# Shaping a minibinder for a Chloroflexota deaminase

The binder covers a stretch of helix and the surrounding loops on a reactive intermediate/imine deaminase from Chloroflexota, a surface of mixed hydrophobic and charged side chains. All structures here are modelled, and their binding is scored by computation rather than measured.

Target sequence: MQKESVTTPLVPTPTNPFSLAVKMKGFAFVSGQIGKGIDGKVKEGFAAQTRQAMENLKAIITAAGSSMDDVVKVNIYVTDISKMGELNAIYREYFSEPLPARATVEVTGLGLMAEVEIDAIVACD

Starting binder, 65 residues: MRILVQSAKNRKGNPQYVVLIIDDDGDLLPHSIEKIYTDEDGDIWGKIRFLDPSIDDIYVLLEKN

Predicted starting complex, target first:
Amino acid sequence: MQKESVTTPLVPTPTNPFSLAVKMKGFAFVSGQIGKGIDGKVKEGFAAQTRQAMENLKAIITAAGSSMDDVVKVNIYVTDISKMGELNAIYREYFSEPLPARATVEVTGLGLMAEVEIDAIVACD
Amino acid sequence: MRILVQSAKNRKGNPQYVVLIIDDDGDLLPHSIEKIYTDEDGDIWGKIRFLDPSIDDIYVLLEKN
Repeated sequence: MQKESVTTPLVPTPTNPFSLAVKMKGFAFVSGQIGKGIDGKVKEGFAAQTRQAMENLKAIITAAGSSMDDVVKVNIYVTDISKMGELNAIYREYFSEPLPARATVEVTGLGLMAEVEIDAIVACD
Repeated sequence: MRILVQSAKNRKGNPQYVVLIIDDDGDLLPHSIEKIYTDEDGDIWGKIRFLDPSIDDIYVLLEKN
């Protein structure tokens, strides 16, 4: 069985060497999404970036033939961990019980000076 | 305002819709799909409620019969 890449017209095609997601063996592994909209621009402000990143994940996961309800793991990378409350308020809009497993860490920097990056592993066929 | 719709099937074969709504500046307009229904012609529509309550609900064509 060979891995399959995923694309969607709702998320910009990567210009760097990665796929938006890769499907294999009943899972899709979704690349970290920053708050970059379809215009190619990182949105201004932590909340706007978080919401855009979550919408990007949702578009990719849906294109992979799955749903946010089938997400099993989420990793979140932020440049300022004190904004966890704001992150969680937006994050909970996208998931229902049972919630995915999750890690959130503070990092020194993210691509394009982003304030948040979110990746996911989702069950799929 | 620009509206983009992605239609795909989930693992159970049921349709799912992603609606992206962007203002004239290219910024995301946060929203939810409050209701999905089929009209008399078989077209599938979504009632969109914006996070900003000052923006009126709209109806978006999700899938043409």

Each trial mutates the best design so far and is compared with it. Mutated positions are the binder's, and the residues they contact are the target's.

## Trial 1

What follows from L to V at position 4 and K to R at position 9? Strand residue L4 rests on target L10, while K9 grazes G65 and S66.

Prediction: Computed binding goes down sharply. The model finds no reliable placement for the binder, so contacts cannot explain the loss.

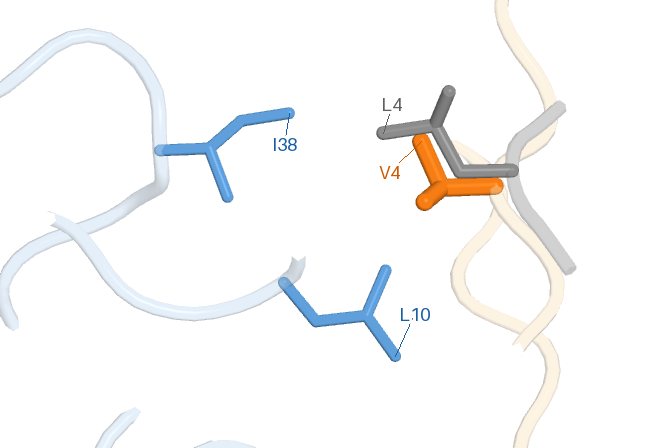
L to V at position 4 near L10 and I38, with the old side chain gray, the new one orange and target residues blue. Each close-up shows one of several predicted models, with close polar atoms joined by dashes; the text counts only contacts that most of the models share.

## Trial 2

How does L to M at position 20 fare? This strand leucine only brushes target L10.

Prediction: The mutant is predicted to bind more tightly and is carried forward. M20 packs against L10 and E55, probably because its longer, flexible chain reaches both.

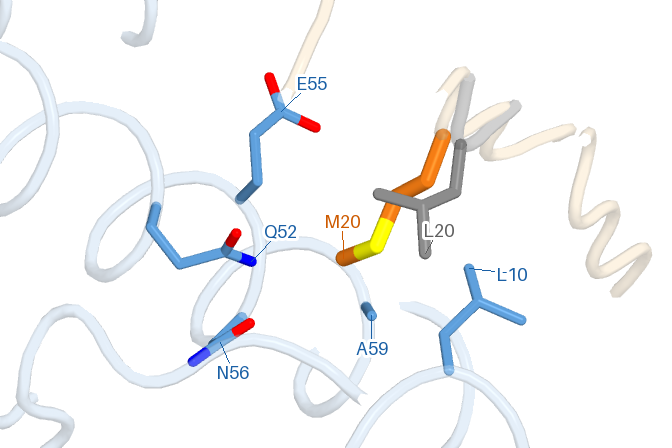
L to M at position 20, with target L10, E55 and A59.

## Trial 3

What about I to Y at position 22 and D to N at position 27? Strand residue I22 has slight contact with target I38, as loop residue D27 has with K43.

Prediction: The pair is computed to be favorable, and both mutations stay. Y22 lies against G37, I38 and Q52, hydrogen bonding to Q52 and the I38 backbone. Binder R2 also meets I38. N27 remains marginal, suggesting that tyrosine contributes more.

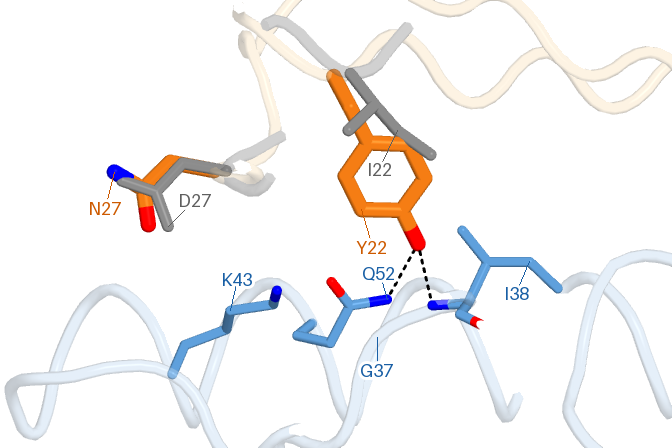
I to Y at position 22 and D to N at position 27, with target G37, I38, K43 and Q52.

## Trial 4

What happens with R to L at position 2, L to T at position 4 and L to M at position 28? R2 touches target I38, L4 touches L10 and I38, and L28 touches Q52 and E55.

Prediction: This design is far inferior by the score. M28 keeps its partners, but T4 loses I38 and L2 hardly reaches it. Thinner coverage of that hydrophobic residue may be the cost.

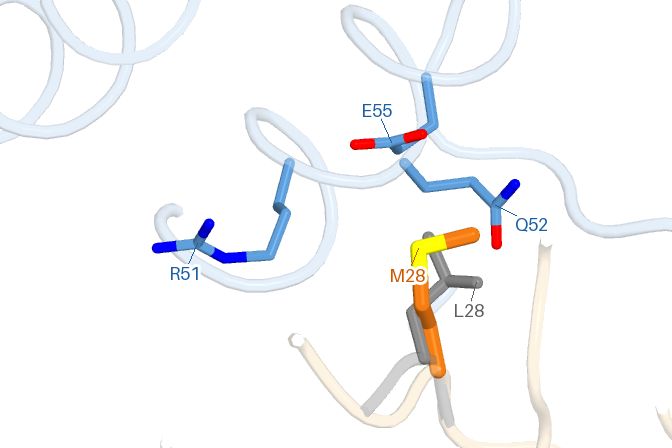
L to M at position 28, with target R51, Q52 and E55.

## Trial 5

Do N to E at position 14, H to A at position 31 and L to K at position 51 matter? None of the old residues contacts the target consistently.

Prediction: Together they are predicted to boost binding, and all are kept. Binder K51, in a loop, forms a salt bridge with target E93 and packs on target R51 despite their like charges. E14 and A31 make no lasting contact, while binder Q6 gains a hydrogen bond to T62. No single mutation can be credited.

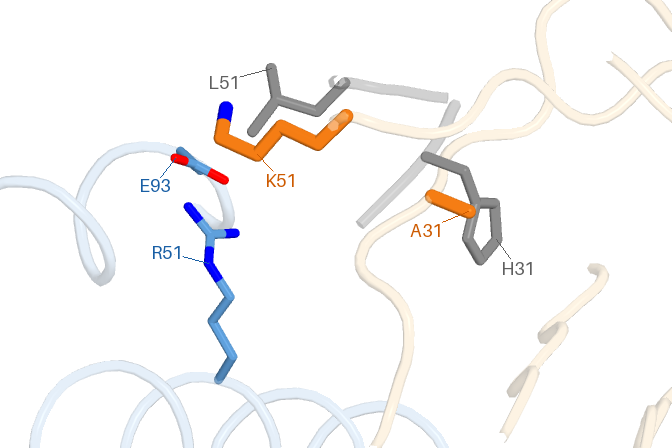
L to K at position 51 and H to A at position 31, with target R51 and E93.

## Trial 6

What does Y to I at position 22 do? The tyrosine packs and hydrogen bonds among target G37, I38 and Q52.

Prediction: The mutant is predicted to bind much more weakly, so Y22 stays. Isoleucine merely skims I38. This lone reversal suggests that the site needs tyrosine's reach and hydrogen bonding.

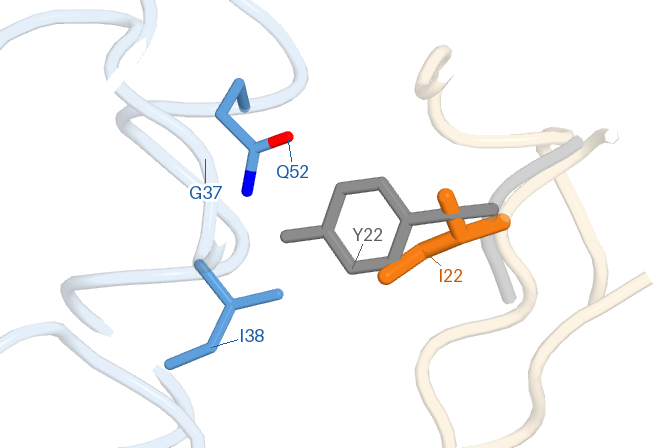
Y to I at position 22, with target G37, I38 and Q52.

## Trial 7

How do R to I at position 11 and L to V at position 28 compare? Loop residue R11 forms salt bridges with target D70 and D125 and lies against S66, A123 and C124. L28 touches R51, Q52 and E55.

Prediction: Computed binding falls steeply. I11 keeps a backbone hydrogen bond to G65 and touches D125, but cannot pair with the acids. The shorter V28 loses target R51. Either change could contribute.

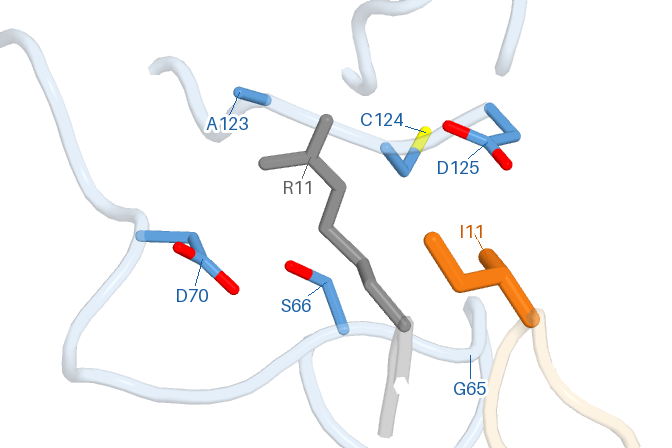
R to I at position 11, with target G65, D70 and D125.

## Trial 8

What comes of K to D at position 51? The binder's lysine sits against target R51 and pairs with E93.

Prediction: Computed binding is about unchanged, and K51 is retained. Aspartate forms a salt bridge with target R51 instead. With both charges nearby on the target, either sign can apparently find a partner.

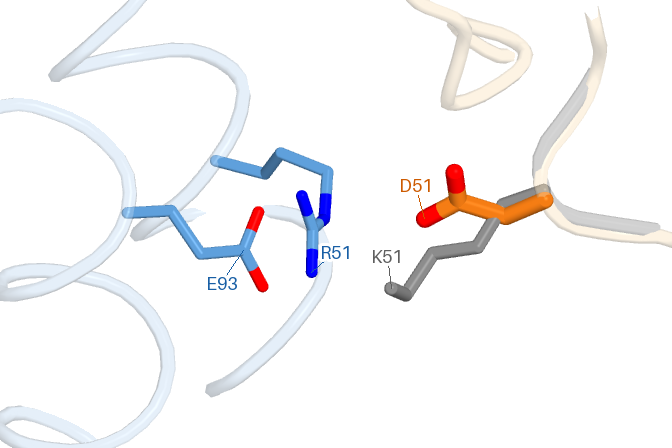
K to D at position 51, with target R51 and E93.

## Trial 9

What results from L to S at position 4, R to W at position 11 and V to A at position 18? L4 covers target L10 and I38, and R11 pairs with D70 and D125. Strand residue V18 contacts L10, K58, A59 and T62.

Prediction: The combination is computed to be strongly unfavorable. S4 loses I38, and A18 loses L10 and T62. W11 hydrogen bonds to D70 and the A123 backbone but forms no salt bridges. Lost packing and charge pairing may both matter.

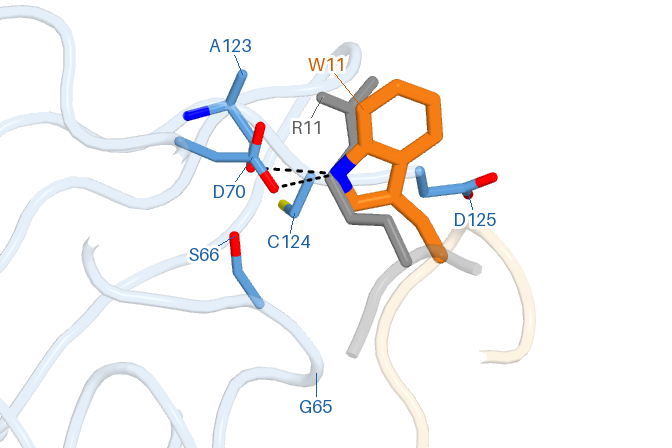
R to W at position 11, with target D70, A123, C124 and D125.

## Trial 10

How about R to Q at position 2, V to I at position 19 and M to E at position 20? R2 meets target I38, V19 grazes E55, and M20 packs on L10 and E55.

Prediction: These mutations are predicted to diminish binding greatly. E20 still touches L10 but puts a negative charge beside E55, a plausible source of repulsion. Q2 scarcely reaches I38, and I19 stays peripheral.

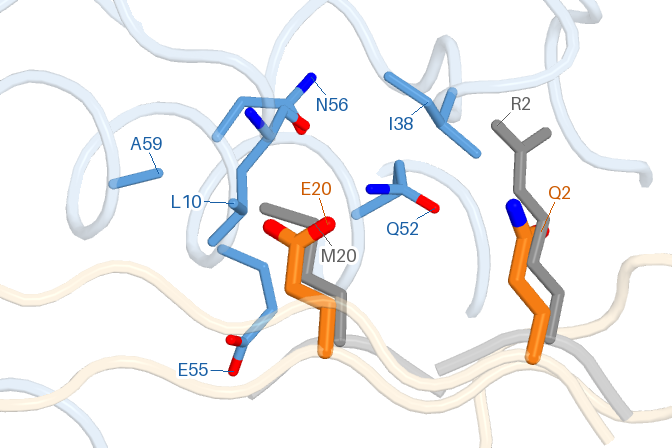
M to E at position 20 and R to Q at position 2, with target L10, I38 and E55.

## Trial 11

What is the effect of M to W at position 20? Methionine spans target L10 and E55.

Prediction: Computed binding goes down markedly. W20 keeps both partners, adds N56 and hydrogen bonds to E55, yet binder R2 loses I38 and Q6 loses its bond to T62. The bulky ring may unsettle the neighboring fit.

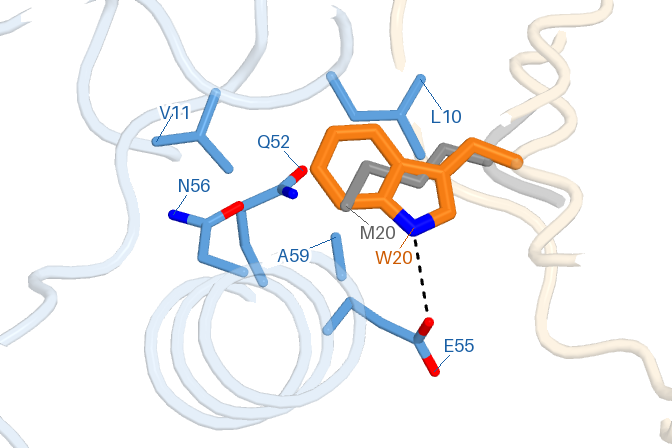
M to W at position 20, with target L10, E55 and N56.

## Trial 12

Where do Q to W at position 6 and P to Q at position 30 lead? Strand residue Q6 hydrogen bonds to target T8, T62 and the A59 backbone, and touches L10 and A63. P30 rests on target R51.

Prediction: The design is predicted to bind far more weakly. W6 packs on P9, L10 and A63 without glutamine's hydrogen bonds. Q30 bonds to target R51, but binder K51 loses its E93 salt bridge. These polar losses may outweigh the gains.

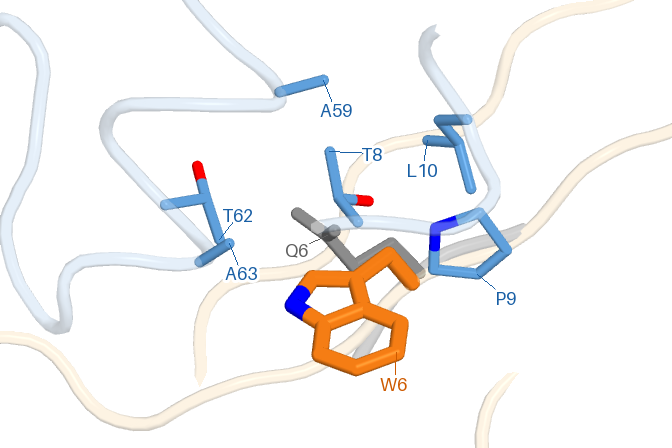
Q to W at position 6, with target T8, P9, L10, T62 and A63.

## Trial 13

What do Q to R at position 6 and R to Q at position 11 bring? Q6 bonds to target T8, A59 and T62, and R11 pairs with D70 and D125.

Prediction: By the score, the result is greatly inferior. No dependable bound arrangement emerges, leaving the cause unresolved.

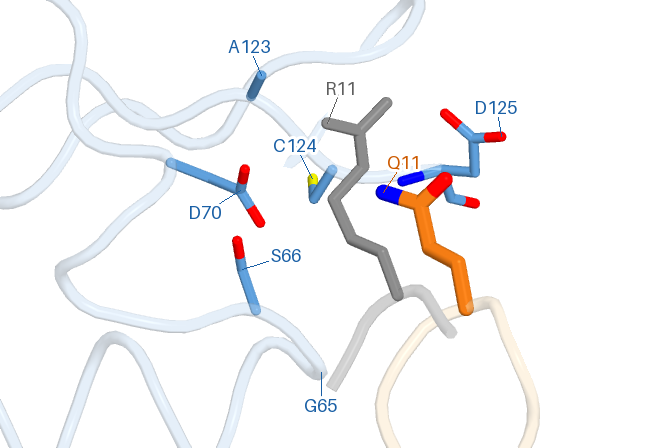
R to Q at position 11, with target G65, D70 and D125.

## Trial 14

How does L to F at position 28 play out? This loop leucine lies across target R51, Q52 and E55.

Prediction: The mutation is computed to be unfavorable. F28 keeps R51 and E55 but loses Q52, perhaps because a flat ring fits this helix surface less well.

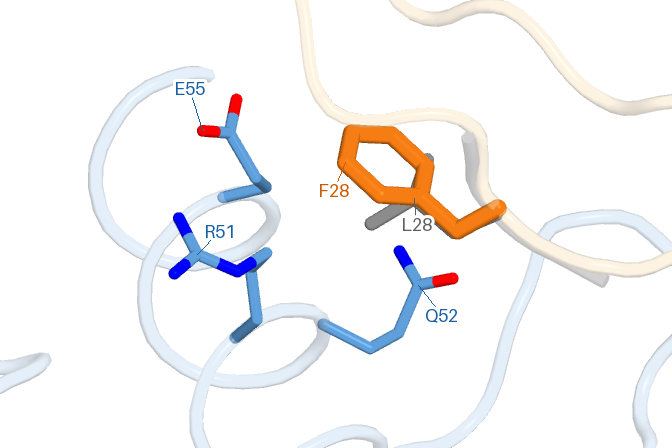
L to F at position 28, with target R51, Q52 and E55.

## Trial 15

What changes with L to F at position 4, V to A at position 19 and N to Y at position 27? L4 contacts target L10 and I38, while V19 brushes E55 and N27 brushes K43.

Prediction: Computed binding goes down. Y27 gains packing on K43 and A48 and a hydrogen bond to the E44 backbone. However, F4 loses L10 and A19 has no stable contact, which may offset that gain.

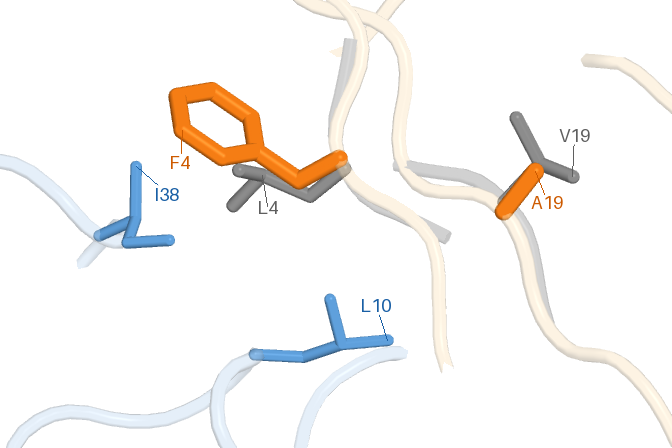
L to F at position 4 and V to A at position 19, with target L10 and I38.

## Trial 16

What happens on changing R to H at position 11? Arginine reaches target D70 and D125.

Prediction: The mutant is predicted to bind more weakly. H11 keeps the backbone bond to G65 and touches D125, but the salt bridges vanish. Histidine, shorter and mostly neutral, seems poorly matched to this acidic site.

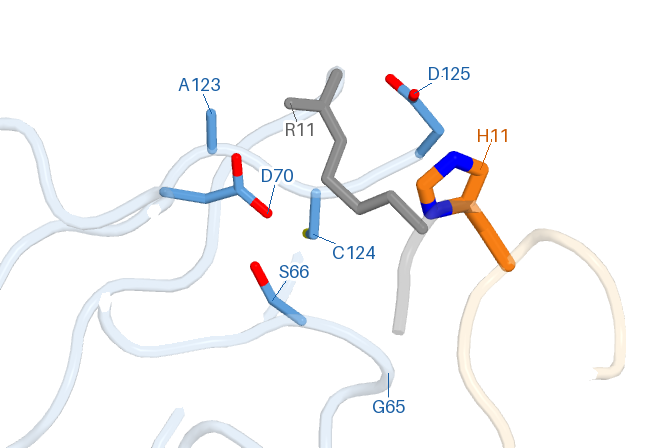
R to H at position 11, with target G65, D70 and D125.

## Trial 17

And Q to Y at position 6? Glutamine hydrogen bonds to target T8, T62 and the A59 backbone.

Prediction: The change is predicted to diminish binding. Y6 packs on T8, P9, L10, T62 and A63, but broader packing apparently cannot replace the lost hydrogen bonds.

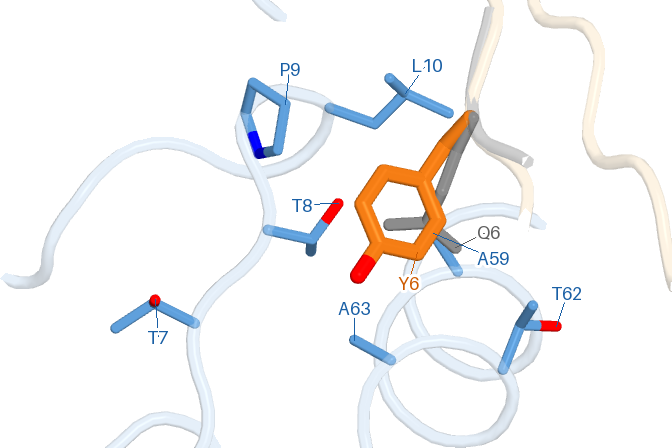
Q to Y at position 6, with target T8, P9, L10, T62 and A63.

## What this target wants

The best design overall comes from trial 5 and combines the mutations of trials 2, 3 and 5. It has a confidently modelled interface and is predicted to bind far more tightly than the start.

Final binder: MRILVQSAKNRKGEPQYVVMIYDDDGNLLPASIEKIYTDEDGDIWGKIRFKDPSIDDIYVLLEKN

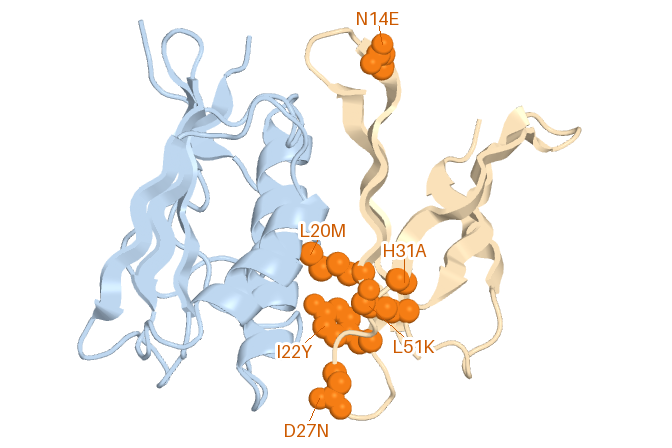
The final complex, with the target pale blue, the binder pale orange and side chains that differ from the start as orange spheres.

The predictions favor glutamine at binder position 6 for hydrogen bonds and arginine at 11 for target D70 and D125. They favor flexible methionine at 20 between L10 and E55, tyrosine at 22 beside I38 and Q52, and leucine at 28 against the helix. Binder L4 and V18 cover target L10, and R2 adds contact with I38, though these were changed only alongside other positions. Position 51 accepts lysine or aspartate.

The predictions argue against aromatic rings at 6, 20 and 28, losing the charge at 11 and shrinking 22. Less certainly, they disfavor an acid at 20 and smaller side chains at 4 and 18.